Scientist: The target is the flagellar protein FliJ from Flavobacteriaceae: MKIELPYKINVHRKLCIKKDIIELNQWIDTLSALNIELEQLKLIEKQLLKNSMIETNLLGLRRKNTLVMGMLCKYEQELNTEFEYGAKEYDGLRAKEHEKKRDVFTALGQEFIQLKQMIYHNLLKYQRR

The starting minibinder is: GAEEIIRKIEKVLEENAALLKELYEQFPEDPDVLDLINFHKAIVYLLKIFGPAKDEKIYQAILEIAEDFQDYILEVRRKLN

Predicted starting complex, target first:
């Protein structure tokens, strides 16, 4: 037996979930681009910097990017299912769950910025011959 | 300024790309030539990733790296020919 939501509540629910899906897709695209940039930074470290601390941070960040991407792809499947088949109004608990995912994504982005700053400082130490 | 240094970097990178293209055409499986190509890519990535900041100190470092690398390309070319 289907549970039917009032029309206005169902429209509001779908709009809110759709906004969350749009933002989530942007996060996924960002992490895909980050993965490409990490490969480029890996080549820079291997060829130019040869710095074990930077290498360790690159490996750790690549692993975190993979784990967070997996979490976000699973979350995307959950949101798509909720959009199509959900019967609950969009409430503060739903919004809070989305905020938790945003916090994980944002923290990863901050780690990436810190890694690039570390590489920047290493480049300033370059000494000719 | 920063824009003058970028112009110098781009010129050196174009010269290095041309030298490496010629070396690769002559010695396409030589591991030293392939390593040079990877090193060139790393310099190009440095400019791509850090260029938007328009920081003269970083640009000067990239220029010096590219110039030192050009000397090394020429040395490898002399040894192979």
């Amino acid at each position: 037996m289907k549970i039917e939501l009032p029309y206005k509540i169902n429209v509001h629910r779908k709009l809110c979930i759709k906004k969350d899906i749009i933002e989530l897709n942007q996060w996924i695209d960002t992490l895909s681009a980050l993965n490409i940039e990490l490969e480029q930074l890996k080549l820079i470290e291997k060829q130019l910097l040869k710095n074990s601390m930077i290498e360790t941070n690159l490996l750790g960040l690549r692993r975190k990017n993979t784990l967070v991407m997996g979490m976000l792809c699973k979350y995307e499947q959950e949101l798509n299912t909720e959009f199509e088949y959900g019967a609950k109004e969009y409430d503060g608990l739903r919004a809070k769950e989305h905020e938790k995912k945003r916090d994980v994504f944002t923290a990863l982005g901050q780690e990436f910025i810190q890694l690039k700053q570390m590489i920047y400082h290493n480049l300033l130490k370059y000494q000719r011959r | 300024g920063a824009e003058e240094i970028i112009r110098k970097i781009e010129k050196v990178l174009e010269e290095n790309a041309a030298l490496l293209k010629e070396l690769y055409e002559q010695f396409p499986e030589d591991p030293d030539v392939l390593d040079l190509i990877n090193f060139h890519k790393a310099i190009v990535y440095l400019l791509k990733i850090f260029g938007p900041a328009k920081d003269e100190k970083i640009y000067q470092a990239i220029l010096e790296i590219a110039e030192d690398f050009q000397d090394y390309i020429l040395e490898v070319r002399r040894k192979l020919n």

Colleague: All the structures and binding outcomes here come from computation, and none from measurement.

Scientist: What happens with Y45T and I49V, both in the binder's second helix?

Colleague: Computed binding goes down, so the start remains the incumbent. Binder Tyr45 lies against target Gln40, Leu43 and Ile44, and binder Ile49 against target Glu37 and Leu41. Smaller side chains probably cover that helical surface less well, but the mutant cannot be placed reliably, so its contacts are unknown.

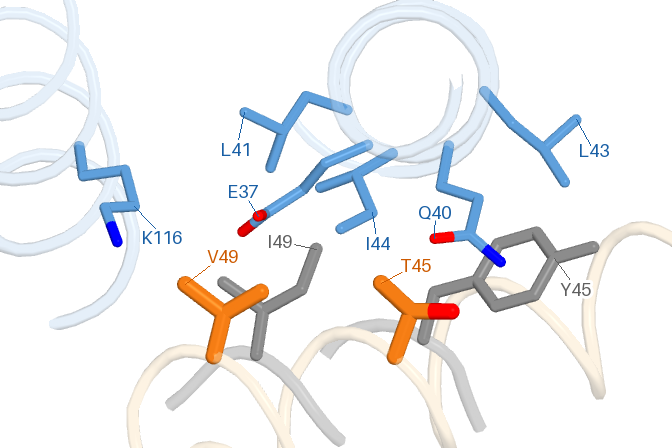
Y45T and I49V beside target Glu37, Gln40, Leu41, Leu43 and Ile44, with old side chains gray, new ones orange and target residues blue. Here and below, any dashes link polar atoms that lie close in one sampled model; the text goes by what most predictions agree on, which may be fewer bonds.

Scientist: How about N38Q with K41I, in the same helix?

Colleague: This mutant is predicted to bind more tightly and becomes the incumbent. Both old side chains only graze the target, whereas binder Gln38 rests against target Gln47 and binder Ile41 against target Leu43. Longer reach at 38 and a nonpolar partner for the leucine may each help.

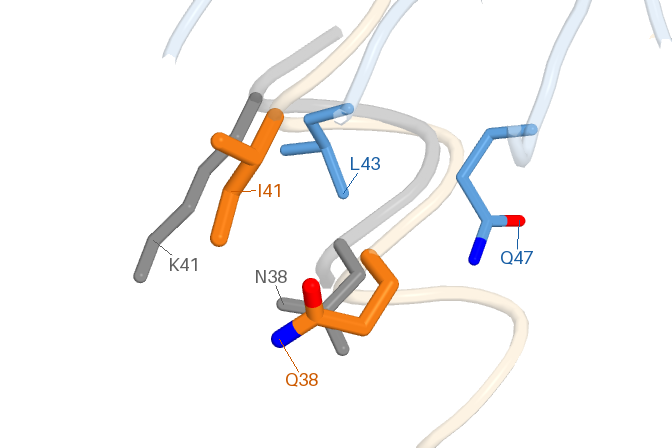
N38Q and K41I with target Leu43 and Gln47.

Scientist: What do F39L, Y45L and I49Y do together?

Colleague: They bring a large predicted loss and are dropped. Binder Phe39 had touched target Gln47 and Leu48, while binder Tyr45 and Ile49 covered the stretch from target Glu37 to Ile44. No dependable complex emerges. Removing two rings and adding one elsewhere may spoil the second helix's fit, but no single mutation can be blamed.

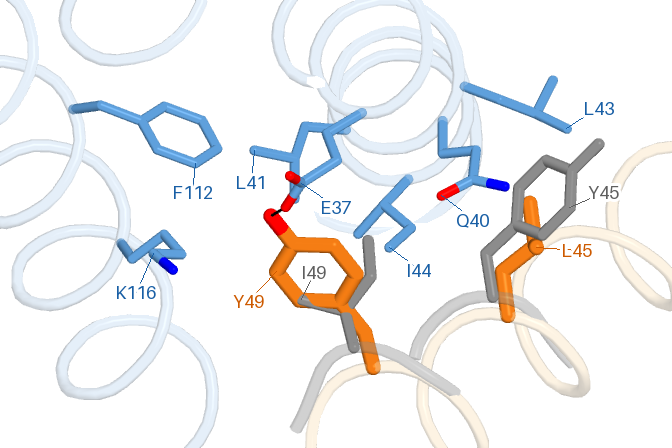
Y45L and I49Y near target Glu37, Gln40, Leu41, Leu43 and Ile44.

Scientist: And Y45E with I65V, which is in the third helix?

Colleague: Computed binding goes down sharply, and the incumbent stays. Glutamate puts a charge where binder Tyr45 covered target Leu43 and Ile44, which is plausibly costly. Valine also shortens binder Ile65, which touches target Tyr126. Both points are inferred from the old contacts, since the mutant's placement is uncertain.

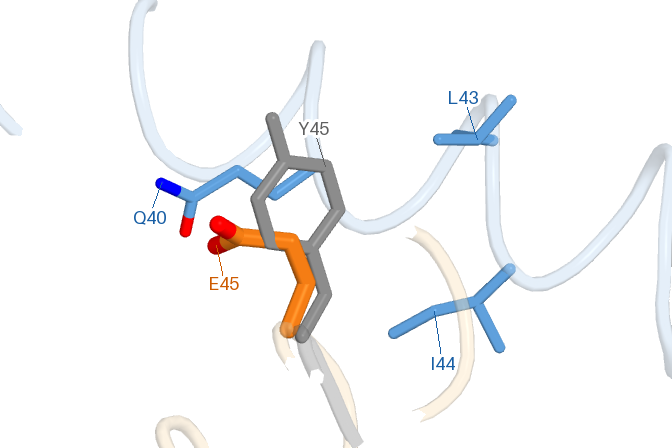
Y45E laid onto the earlier design's pose, with target Gln40, Leu43 and Ile44.

Scientist: What about F39K alone?

Colleague: It gives a large predicted gain and is carried forward. Like the phenylalanine, binder Lys39 lies against target Leu48, but it adds a hydrogen bond to the backbone of target Gln47. A hydrocarbon stem with a polar tip seems to suit this spot, despite the nearby positive charge of target Lys50.

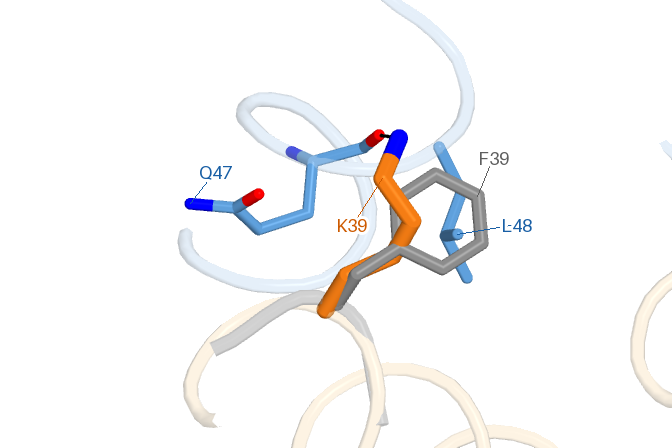
F39K with target Gln47 and Leu48.

Scientist: How does I43K with F50L fare, again in the second helix?

Colleague: The pair is expected to reduce affinity greatly, so neither is kept. Binder Ile43 contacts target Leu48, and binder Phe50 nestles among target Leu41, Ile119, Tyr120 and Leu123. The mutant has no trustworthy docked structure, but a charge at the first site and a smaller side chain at the second could both weaken hydrophobic packing.

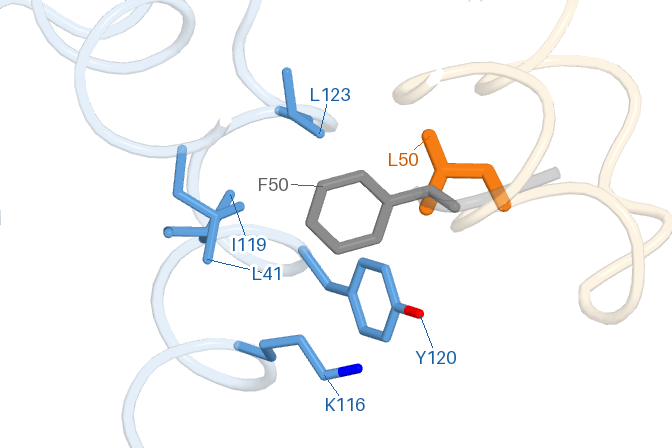
F50L among target Leu41, Lys116, Ile119, Tyr120 and Leu123.

Scientist: Suppose the mutations are K39L, I43L and D55F?

Colleague: That mutant is predicted to bind far more weakly and is set aside. Leucine cannot make the side-chain hydrogen bond of binder Lys39, nor can phenylalanine replace the one from Asp55, in a binder loop, to target Tyr120. I43L reshapes a side chain touching target Leu48. With no reliable arrangement to inspect, any of these could matter.

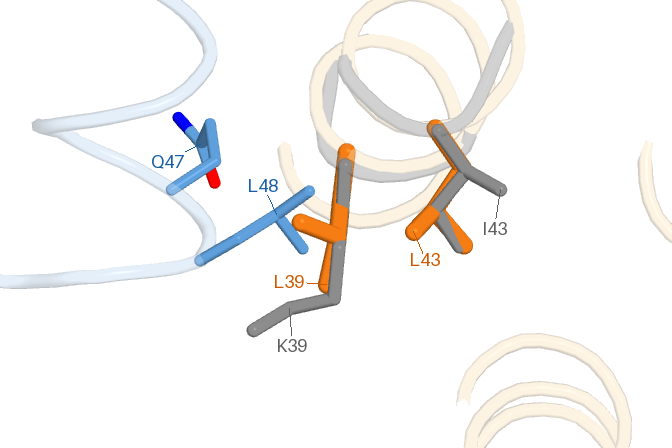
K39L and I43L laid onto the earlier design's pose, with target Gln47 and Leu48.

Scientist: What comes of L46A in the second helix, with E64D and Y72E in the third?

Colleague: Computed binding goes up, making this the incumbent. Binder Leu46 reached target Ile44, Leu48 and Leu123, while alanine touches only Ile44. Binder Asp64 keeps the contact with target Tyr126 and adds a salt bridge to target Arg128. Binder position 72 has no lasting contact before or after.

Elsewhere, binder Asp35 gains a hydrogen bond to target Gln47, binder Asp68 gains one to the backbone of target Arg129, and binder Phe50 reaches target Lys116. Binder Lys39 is also no longer close to target Lys50. Perhaps alanine lets the helices settle together differently, though its share cannot be separated.

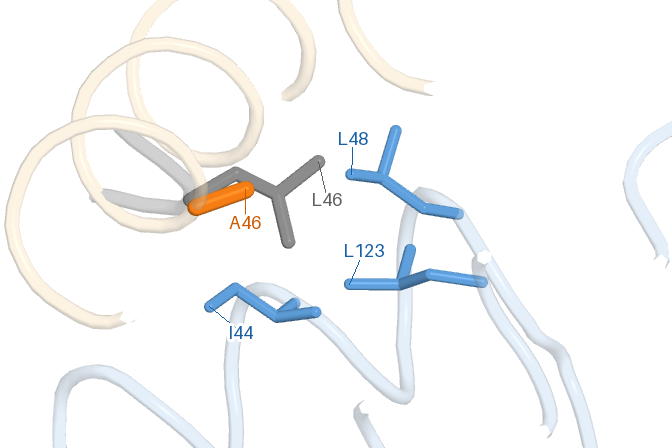
L46A with target Ile44, Leu48 and Leu123.

Scientist: And I49T, F50S and D55E?

Colleague: There is a predicted loss, so the incumbent holds. Binder Thr49 keeps target Leu41 and makes a backbone hydrogen bond to target Tyr120, but loses target Glu37. Binder Ser50 merely brushes that tyrosine, vacating the patch the phenylalanine filled, and binder Glu55 loses the aspartate's hydrogen bond to it. The emptied hydrophobic patch is a likely contributor.

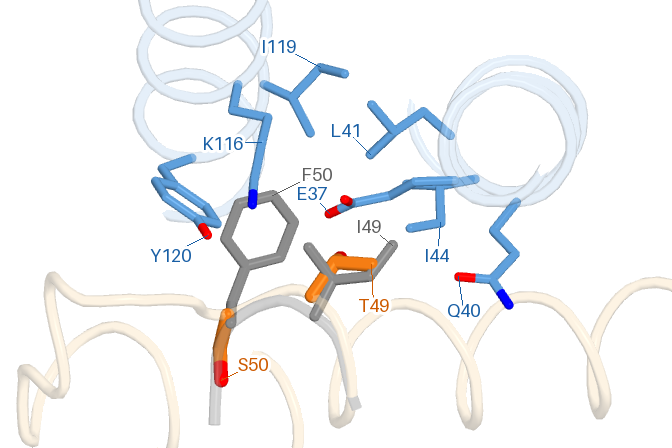
I49T and F50S near target Glu37, Leu41, Lys116, Ile119 and Tyr120.

Scientist: What is the result for A42V with A46M?

Colleague: Computed binding drops steeply, and both alanines stay. Binder Ala42 sits against target Leu43, Gln47 and Leu48, and valine trades Gln47 for target Ile44. Binder Met46 reaches beyond Ile44 to target Leu48 and Leu123. Meanwhile binder Asp35 and Lys39 lose target Gln47, and binder Ile41 loses target Leu43, suggesting that the added bulk props the helices apart.

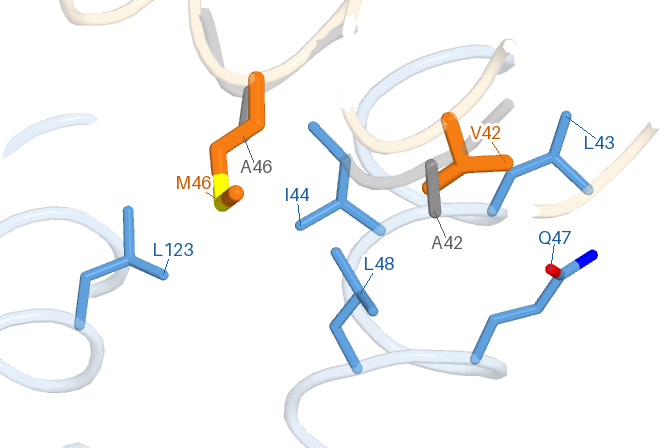
A42V and A46M with target Leu43, Ile44, Gln47, Leu48 and Leu123.

Scientist: What does the charge reversal K48E do?

Colleague: Predicted binding is essentially unchanged, and the lysine is retained. Either side chain at this second-helix position only skims target Gln40, so its charge probably matters little.

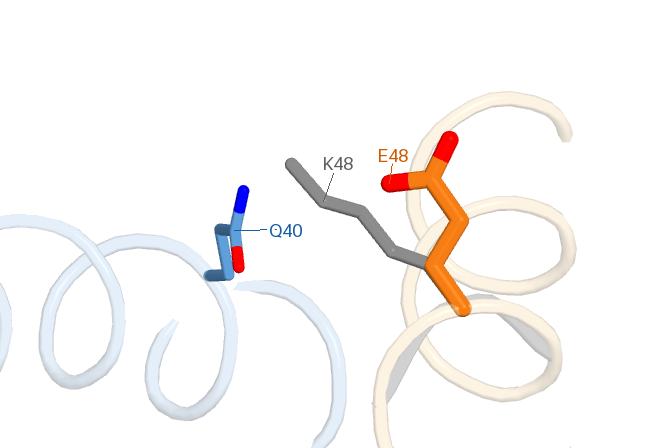
K48E beside target Gln40.

Scientist: And I41S by itself?

Colleague: Expected affinity stays about level, so the incumbent keeps Ile41. Serine gives up most of the contact with target Leu43, which therefore looks dispensable. The earlier predicted gain from N38Q and K41I may owe more to the glutamine, or to removing the lysine.

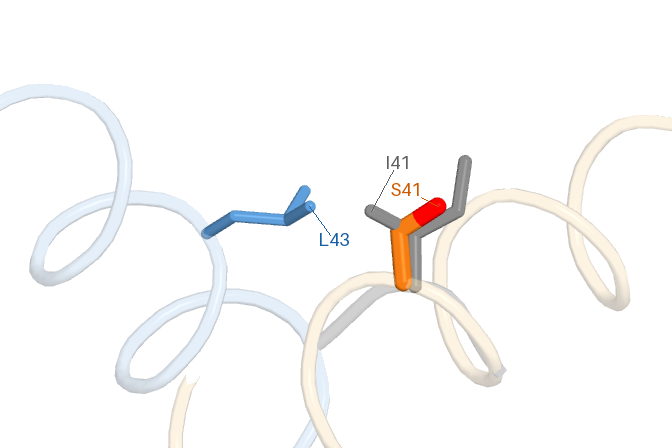
I41S beside target Leu43.

Scientist: How about A53G, toward the end of the second helix?

Colleague: Computed binding hardly moves, and the mutation is not adopted. Neither alanine nor glycine makes a persistent target contact there.

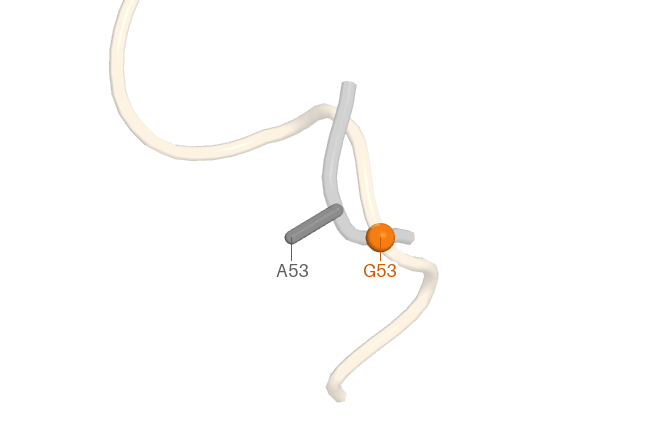
A53G, with no target residue close enough to be drawn.

Scientist: What about R7E in the first helix, with E67L and F69A in the third?

Colleague: The mutant is predicted to bind about as well as the incumbent, which stays. Binder positions 7 and 69 have no stable target contact in either form. Binder Leu67 leans on target Arg128 where glutamate made a salt bridge. Binder Asp64 loses its bridge too, but binder Asp71 forms one with the same arginine, which may compensate.

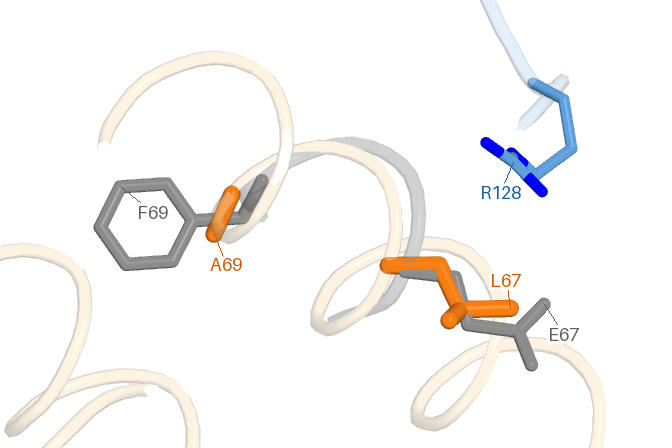
E67L and F69A with target Arg128.

Scientist: What happens with D35Y, in the second helix?

Colleague: No clear change in affinity is expected, and the aspartate stays. Binder Tyr35 loses the hydrogen bond to target Gln47 and makes only glancing contact with it and target Lys50. That bond appears to be optional.

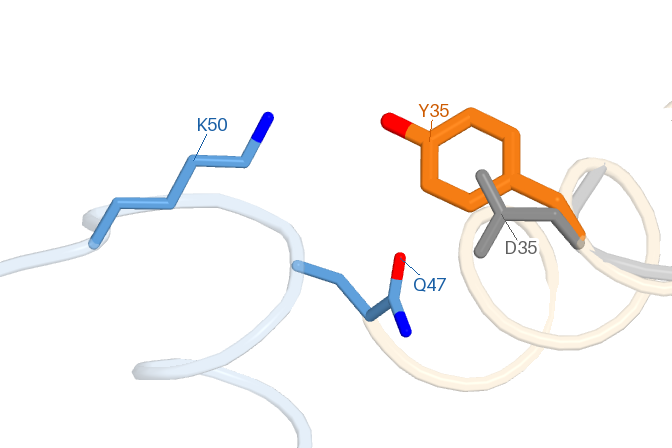
D35Y near target Gln47 and Lys50.

Scientist: And Q38L with A46Y?

Colleague: The predicted loss is large, so both are discarded. Binder Leu38 sits more fully against target Leu43 and Gln47 than glutamine did, and binder Tyr46 extends from target Ile44 to Leu48 and Leu123. Yet binder Asp35 loses its hydrogen bond, and binder Phe50 loses target Lys116. Crowding at 46 would fit the leucine and methionine results, although that position never changes alone.

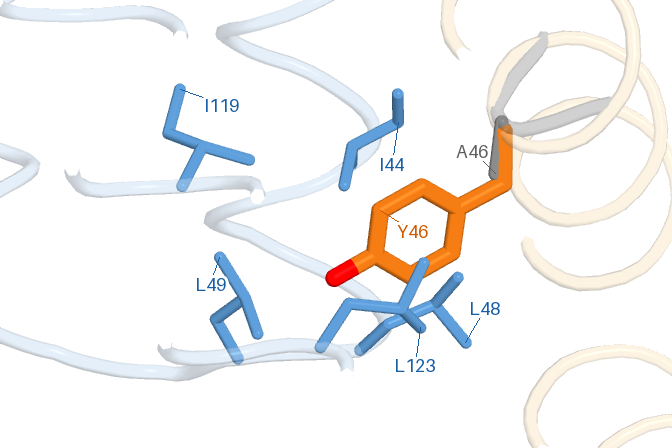
A46Y among target Ile44, Leu48, Leu49, Ile119 and Leu123.

Scientist: Which design is best overall?

Colleague: The one carrying N38Q, F39K, K41I, L46A, E64D and Y72E, which is predicted to bind far more tightly than the start, with a confidently modelled interface: GAEEIIRKIEKVLEENAALLKELYEQFPEDPDVLDLIQKHIAIVYALKIFGPAKDEKIYQAILDIAEDFQDEILEVRRKLN

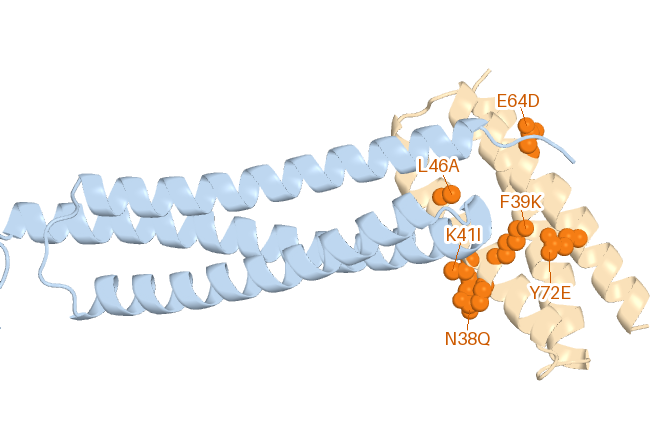
The whole final complex, with the target pale blue, the binder pale orange and side chains that differ from the start as orange spheres.

Scientist: So what does this target want from a binder?

Colleague: The predictions favor hydrophobic cover for its helices, from binder Ile43, Tyr45, Ile49, Phe50 and Ile58, with small alanines at 42 and 46 facing the region of target Ile44 and Leu48. Around that core they favor polar partners: binder Lys39 by target Gln47 and Leu48, binder Asp55 by target Tyr120, and third-helix acids such as Asp64 and Asp68 by target Arg128. Only Lys39 has a predicted benefit shown in isolation.

They disfavor mutants that enlarge binder positions 42 and 46, shrink Tyr45 or Phe50, or put charge at 43 or 45, though all that evidence comes from combined mutations. Binder positions 35, 41, 48 and 53 tolerate the single substitutions tried.